Researcher: This site on a NADAR domain-containing protein from Actinomycetes mixes hydrophobic side chains with charged ones and exposed backbone. How does a minibinder cover such a surface without stranding polar groups away from water?

The target is: MSTTAQIDNFLGEYRFLSNFYPHTIIGAHGIQYPTAEAASQAGKTTDRRERERIAAASTPNEAKRLGQKVTLIPGWNERGRHVVMRAVLRAKFSDPELASRLVLTGEATLVEGNSWHDQFWGDCRCRGSACERVGENWLGQYLMALRMELAG

The starting binder is: SLDEMILKFAKDHAEEAKGSPRMEKAVKKFRKKLAKIIKNKQPKKFLPLLQEFNKDFEEAKEADEAEAQ

A model of the two together, with the target as the first chain:
């Protein structure tokens, strides 16, 4: 039996790894985002009204939906989403208790398993032909990199 | 809960440490400090404790590996 575990769903005791986990992240102009999802979606735009609308969304799903309608900054797909996600996660895990929880996942491989076809941030397990390849799992990769930094 | 996560972490490392006096010493030191933090309800102290333990445990493991060569 391997001593290395895989955590491939961000539910239950691992829900804190999800971008949907409730934890306030303070962004530009002091705007408070209720989740990493909202903070990352707001990073798509420089328009303050769009950012405030996303911050006011009642659910992370609504924040995501609003984020699909914003005026994108140049280079979002190529670089912006990576830069913003790393910054959002660093802010989220500046909370000492969340940082401890992340470090406590040890050397386990962290994978955002999903059924909504996200092959960029996670690994979709739907078994559909469009999801036959293993997802890139950038969320898991950035969480593992941050875990290593926090562990000292 | 965070307490449950860190106690499981401690248990898993105690199992890994079996048979190594150096690793067992690191785990014993960690568990003693951990018990005080939990008793005193000071969860903000977990992260620096984990950082100290990770260093101690890795140094113990490296020392054991060096002797085995």
């Amino acid at each position: 039996m391997s001593t290395t575990a895989q955590i491939d769903n961000f539910l239950g005791e691992y829900r804190f790894l999800s971008n949907f986990y409730p934890h306030t992240i303070i962004g530009a102009h002091g705007i408070q985002y209720p989740t990493a999802e909202a903070a990352s979606q707001a990073g798509k735009t420089t328009d303050r009204r769009e950012r405030e609308r996303i911050a006011a969304a009642s659910t992370p799903n609504e924040a995501k939906r609003l984020g699909q309608k914003v005026t994108l900054i140049p280079g979002w797909n190529e670089r912006g989403r990576h830069v913003v996600m790393r910054a959002v996660l660093r802010a989220k895990f500046s909370d000492p208790e969340l940082a401890s929880r992340l470090v406590l996942t040890g050397e386990a491989t962290l994978v955002e398993g999903n059924s909504w076809h996200d092959q960029f941030w996670g690994d979709c397990r739907c078994r559909g032909s469009a999801c036959e390849r293993v997802g890139e799992n950038w969320l898991g990769q950035y969480l593992m990199a941050l875990r290593m930094e926090l562990a000292g | 809960s965070l307490d449950e996560m860190i106690l499981k972490f401690a248990k898993d490392h105690a199992e890994e440490a079996k048979g190594s006096p150096r690793m067992e010493k690191a785990v014993k030191k960690f568990r003693k400090k951990l018990a005080k933090i939990i008793k005193n309800k000071q969860p903000k102290k977990f992260l620096p404790l984990l950082q100290e333990f990770n260093k101690d445990f890795e140094e113990a493991k490296e020392a054991d590996e060096a002797e085995a060569q």

Modeller: All structures and binding effects here are predicted, not measured. Binder helix 1 lays Leu2, Met5, Ile6 and Phe9 along the target helix bearing Glu97, Arg101 and Leu104. Binder helix 3 contributes Pro43, Leu47, Leu50 and Gln51.

Researcher: The first round mutates the binder with Asp12Glu+Gln51Lys. Asp12 has no steady partner, while Gln51 hydrogen-bonds to the backbone of target Leu150 and rests against Ala151. What happens?

Modeller: Predicted affinity decreases. Glu12 grazes target Ser2, and Lys51 lies against target Gly152. The lost hydrogen bond may be responsible.

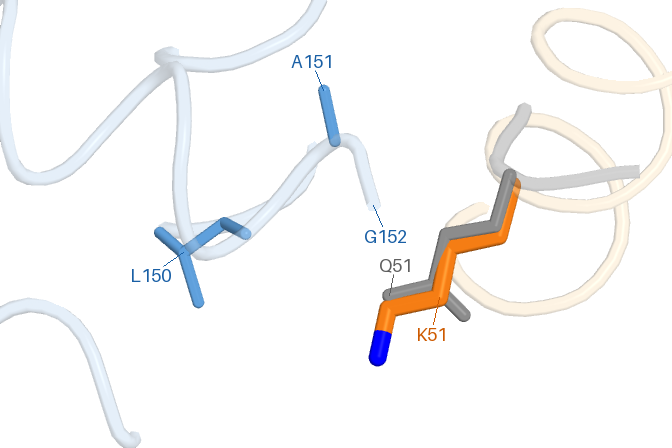
Gln51Lys, with the old side chain gray, the new one orange, and target Leu150, Ala151 and Gly152 blue. Only one of the repeated predictions is pictured each time, with dashes for its possible hydrogen bonds; a bond that most other predictions lack is treated as absent in the text.

Researcher: And Gln51Lys alone, replacing that same hydrogen-bonding glutamine?

Modeller: It is predicted to be harmful by itself. Lysine only brushes target Leu150 and Ala151, suggesting that the amide suits this backbone better.

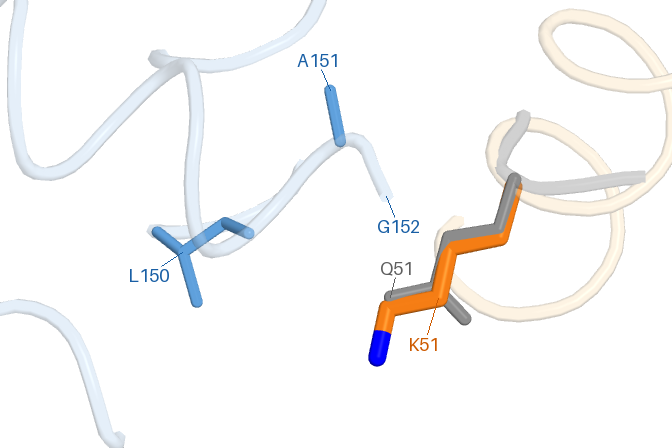
Gln51Lys beside target Leu150, Ala151 and Gly152.

Researcher: What about Leu2Gln? The leucine lies against target Glu97 and Arg101.

Modeller: That is computed to be unfavorable. Glutamine makes only glancing contacts, binder Pro43 leaves target Glu97, and binder Leu47 loses its backbone hydrogen bond to target Ser100. Leucine probably covers the charged residues' hydrocarbon stems better.

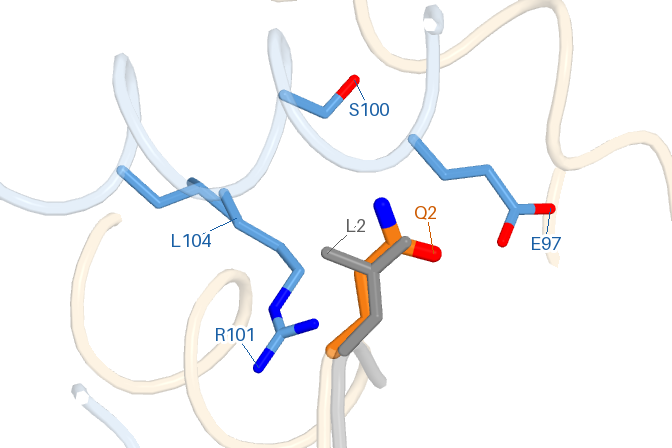
Leu2Gln beside target Glu97, Ser100, Arg101 and Leu104.

Researcher: Leu2Arg+Leu50Lys changes that leucine and also Leu50, which sits against target Ser100, Val103 and Leu104. The result?

Modeller: Predicted affinity decreases sharply, and the binder cannot be placed reliably. Burying lysine or bringing arginine near target Arg101 could each be costly.

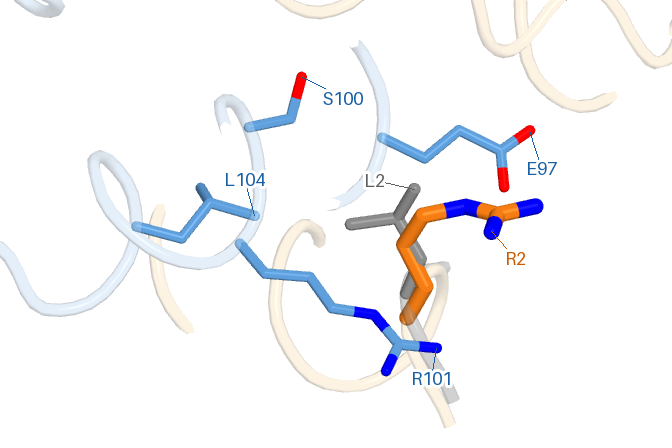
Leu2Arg, laid onto the earlier pose, beside target Glu97, Ser100, Arg101 and Leu104.

Researcher: How does Phe46Met+Glu58Arg fare? In helix 3, Phe46 grazes target Ser100 and Glu58 has no steady partner.

Modeller: Predicted affinity increases greatly, making this the baseline. Met46 settles against Ser100, and Arg58 hydrogen-bonds to the backbone of target Gly152. Binder Met5 gains target Tyr14, and the backbone of binder Ser1 bonds to target Glu13, although binder Glu4 also nears that like charge. Flexible methionine may fit better, and arginine may suit the target's C-terminus, but their contributions are not separated.

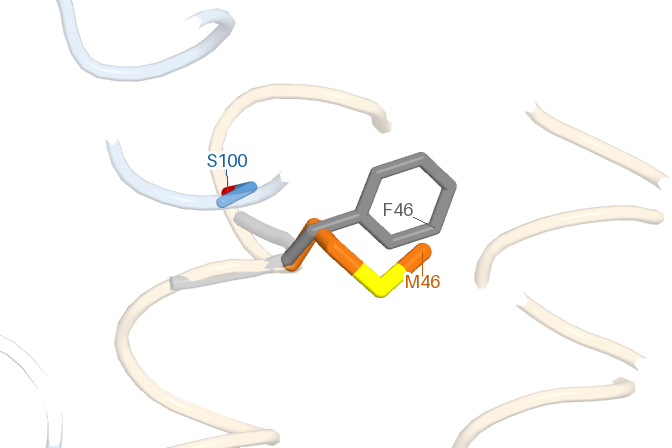
Phe46Met beside target Ser100.

Researcher: And Ser1Lys+Met46Asn, at those contacts with target Glu13 and Ser100?

Modeller: The pair is predicted to be very harmful. Lys1 has no steady partner, Asn46 hardly reaches Ser100, and binder Met5 loses target Tyr14 and Phe16. Either mutation might loosen the helices' seating.

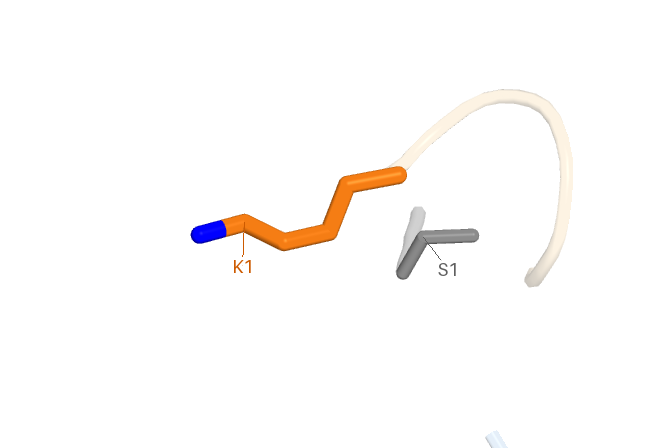
Ser1Lys, with the old binder laid onto the new pose and no target residue close enough to draw.

Researcher: What does Leu50Gln do where leucine meets target Ser100, Val103 and Leu104?

Modeller: It is computed to be strongly unfavorable. Glutamine hydrogen-bonds to Ser100 and keeps Leu104 but loses Val103, while helix 1 contacts shift. The new bonds apparently cannot repay the lost hydrophobic fit.

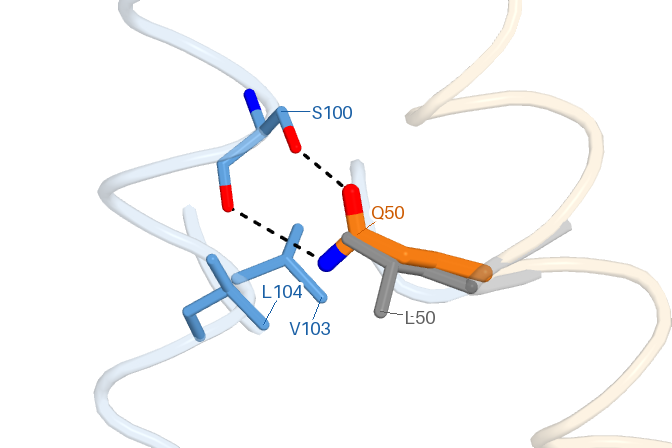
Leu50Gln beside target Ser100, Val103 and Leu104.

Researcher: Consider Leu2Lys+Phe9Leu. Leu2 now only brushes target Arg101 and Leu104, while Phe9 covers target Leu104 and Gly106.

Modeller: Predicted affinity decreases steeply, and no dependable pose emerges. Losing the aromatic surface or adding positive charge near Arg101 might explain it.

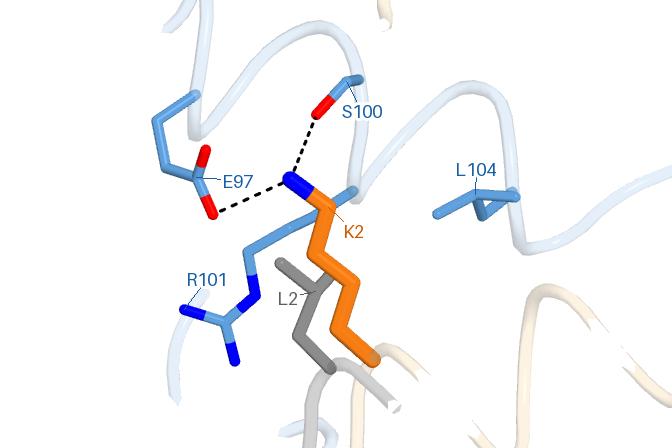
Leu2Lys beside target Glu97, Ser100, Arg101 and Leu104.

Researcher: And Met5Tyr? Methionine touches target Tyr14, Phe16, Arg101 and Leu104.

Modeller: That is predicted to be very harmful, leaving the binder's placement uncertain. A rigid ring probably cannot fit where methionine bends between neighbors.

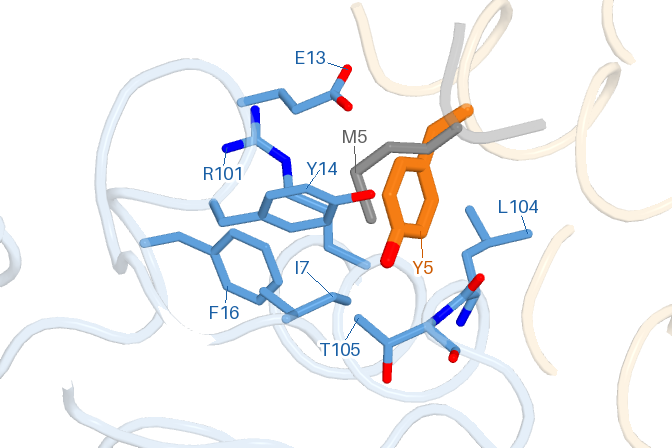
Met5Tyr, laid onto the earlier pose, near target Tyr14, Phe16, Arg101 and Leu104.

Researcher: What of Leu2Ala, given leucine's light contact with target Arg101 and Leu104?

Modeller: Predicted affinity decreases. Alanine makes no steady contact, so even that marginal coverage seems to count.

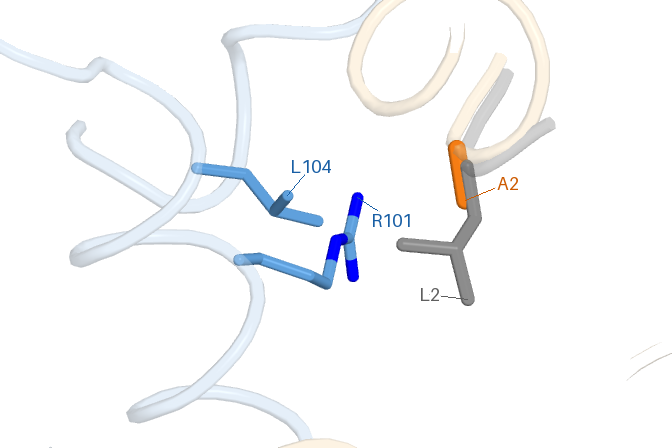
Leu2Ala beside target Arg101 and Leu104.

Researcher: Leu50Phe offers a ring to leucine's partners, target Ser100, Val103 and Leu104. What follows?

Modeller: The mutation is computed to be highly unfavorable. Phenylalanine keeps Ser100 and Leu104 but misses Val103, and binder Ser1 and Phe9 lose target Glu13 and Gly106, respectively. Shape appears to matter alongside hydrophobicity.

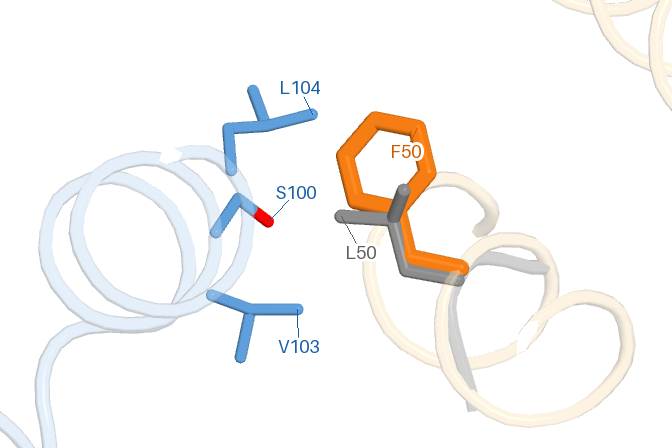
Leu50Phe beside target Ser100, Val103 and Leu104.

Researcher: How about Met5Val+Asn54Val? Met5 spans target Tyr14, Phe16, Arg101 and Leu104, while Asn54 skims target Val103 and Ala151.

Modeller: Predicted affinity decreases greatly. Val54 rests against Ala151, but Val5 retains only Leu104. Valine's short reach is a plausible cause, as is its low helix propensity at either position.

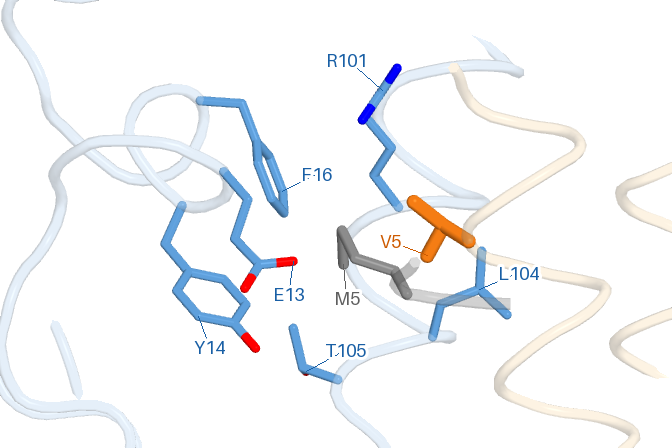
Met5Val near target Tyr14, Phe16, Arg101 and Leu104.

Researcher: And Ile6Met+Leu50Phe? Both original residues touch target Leu104, with Leu50 also meeting Ser100 and Val103.

Modeller: Together they are predicted to be very harmful, with no trustworthy pose. Leu50Phe alone could account for that, so methionine's effect remains unclear.

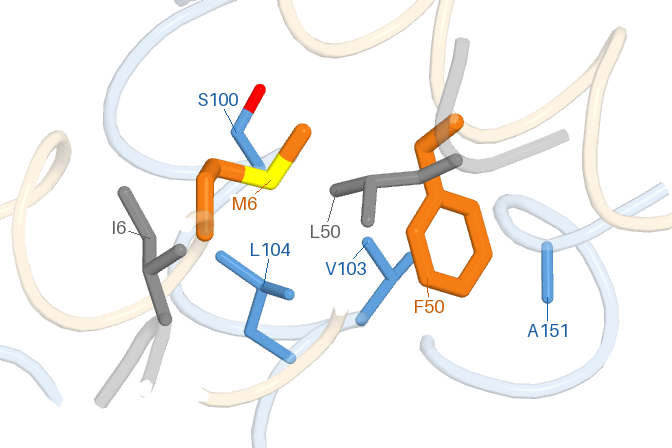
Ile6Met+Leu50Phe near target Ser100, Val103, Leu104 and Ala151.

Researcher: What does Leu2Gln do on this baseline, where leucine skims target Arg101 and Leu104?

Modeller: It is predicted to be harmless, with no real gain, so leucine stays. Glutamine lies against Arg101, though binder Ser1 loses its bond to target Glu13. Leucine contacts less here than in the starting design, so there is probably less to lose.

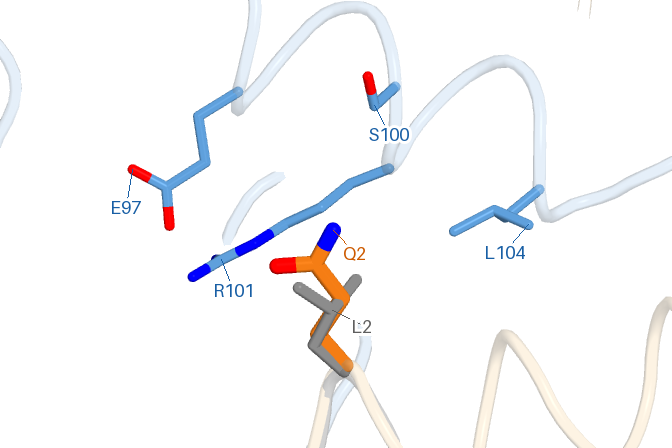
Leu2Gln beside target Glu97, Ser100, Arg101 and Leu104.

Researcher: And Ile6Ala, where isoleucine rests on target Leu104?

Modeller: It is predicted to be helpful and joins the baseline. Alanine still touches Leu104. Binder Leu2 gains target Glu97 and Ser100, and binder Lys8 hydrogen-bonds to target Thr4, while binder Phe9 loses target Gly106 and Arg58 its bond to target Gly152. A smaller side chain may let helix 1 settle differently.

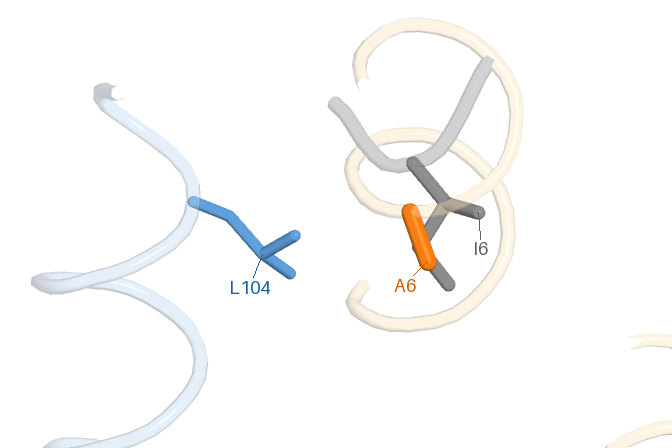
Ile6Ala beside target Leu104.

Researcher: What about Glu16Gln+Arg58Lys? The old residues graze target Met1 and Gly152, respectively.

Modeller: Predicted affinity is essentially unchanged, and the baseline stays. Neither replacement makes steady contact, while binder Phe9 regains target Gly106. Both positions seem peripheral in this pose.

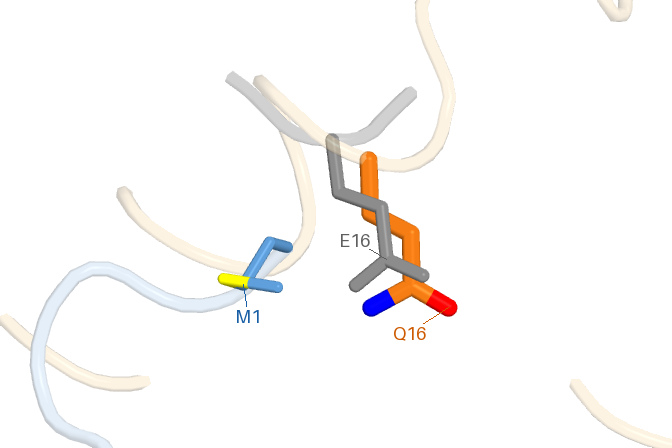
Glu16Gln beside target Met1.

Researcher: And Phe9Asp+Met46Thr, where Phe9 meets target Leu104 and Met46 meets target Ser100?

Modeller: This round is computed to be strongly unfavorable. Both contacts persist, but binder Met5 loses target Phe16, and binder Lys8 its bond to target Thr4. A carboxylate against leucine is probably costly, although threonine may contribute.

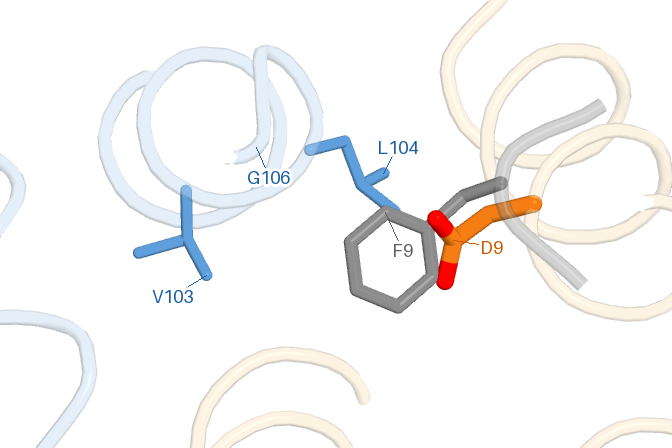
Phe9Asp beside target Val103, Leu104 and Gly106.

Researcher: Which design ranks highest overall?

Modeller: The one carrying Ile6Ala+Phe46Met+Glu58Arg, with a confidently modelled interface and predicted affinity far above the start.

Its sequence is: SLDEMALKFAKDHAEEAKGSPRMEKAVKKFRKKLAKIIKNKQPKKMLPLLQEFNKDFREAKEADEAEAQ

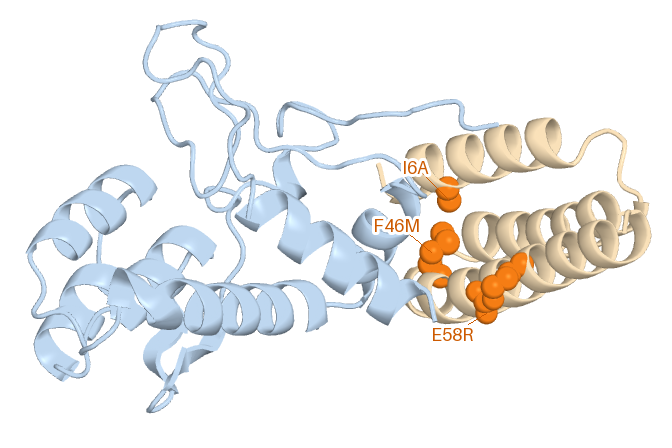
The final complex, with the target pale blue, the binder pale orange, and side chains differing from the start as orange spheres.

Researcher: So what does this target want from a binder?

Modeller: The predictions favor closely fitted hydrophobic side chains around target Leu104. On the binder, that means flexible Met5 reaching target Phe16, Leu50 reaching target Val103, and small alanine over isoleucine at position 6. Phe9 and Met46 look worth keeping, though both change only in paired mutations.

At the edges, the predictions favor Gln51 bonding to target backbone and leucine at binder position 2, where tolerance of glutamine depends on the baseline. Binder positions 16 and 58 accept conservative changes together. The substitutions to avoid are tyrosine at 5, glutamine or phenylalanine at 50, lysine at 51 and alanine at 2. Paired mutations also argue, less directly, against valine at 5 and charges at 2, 9 or 50.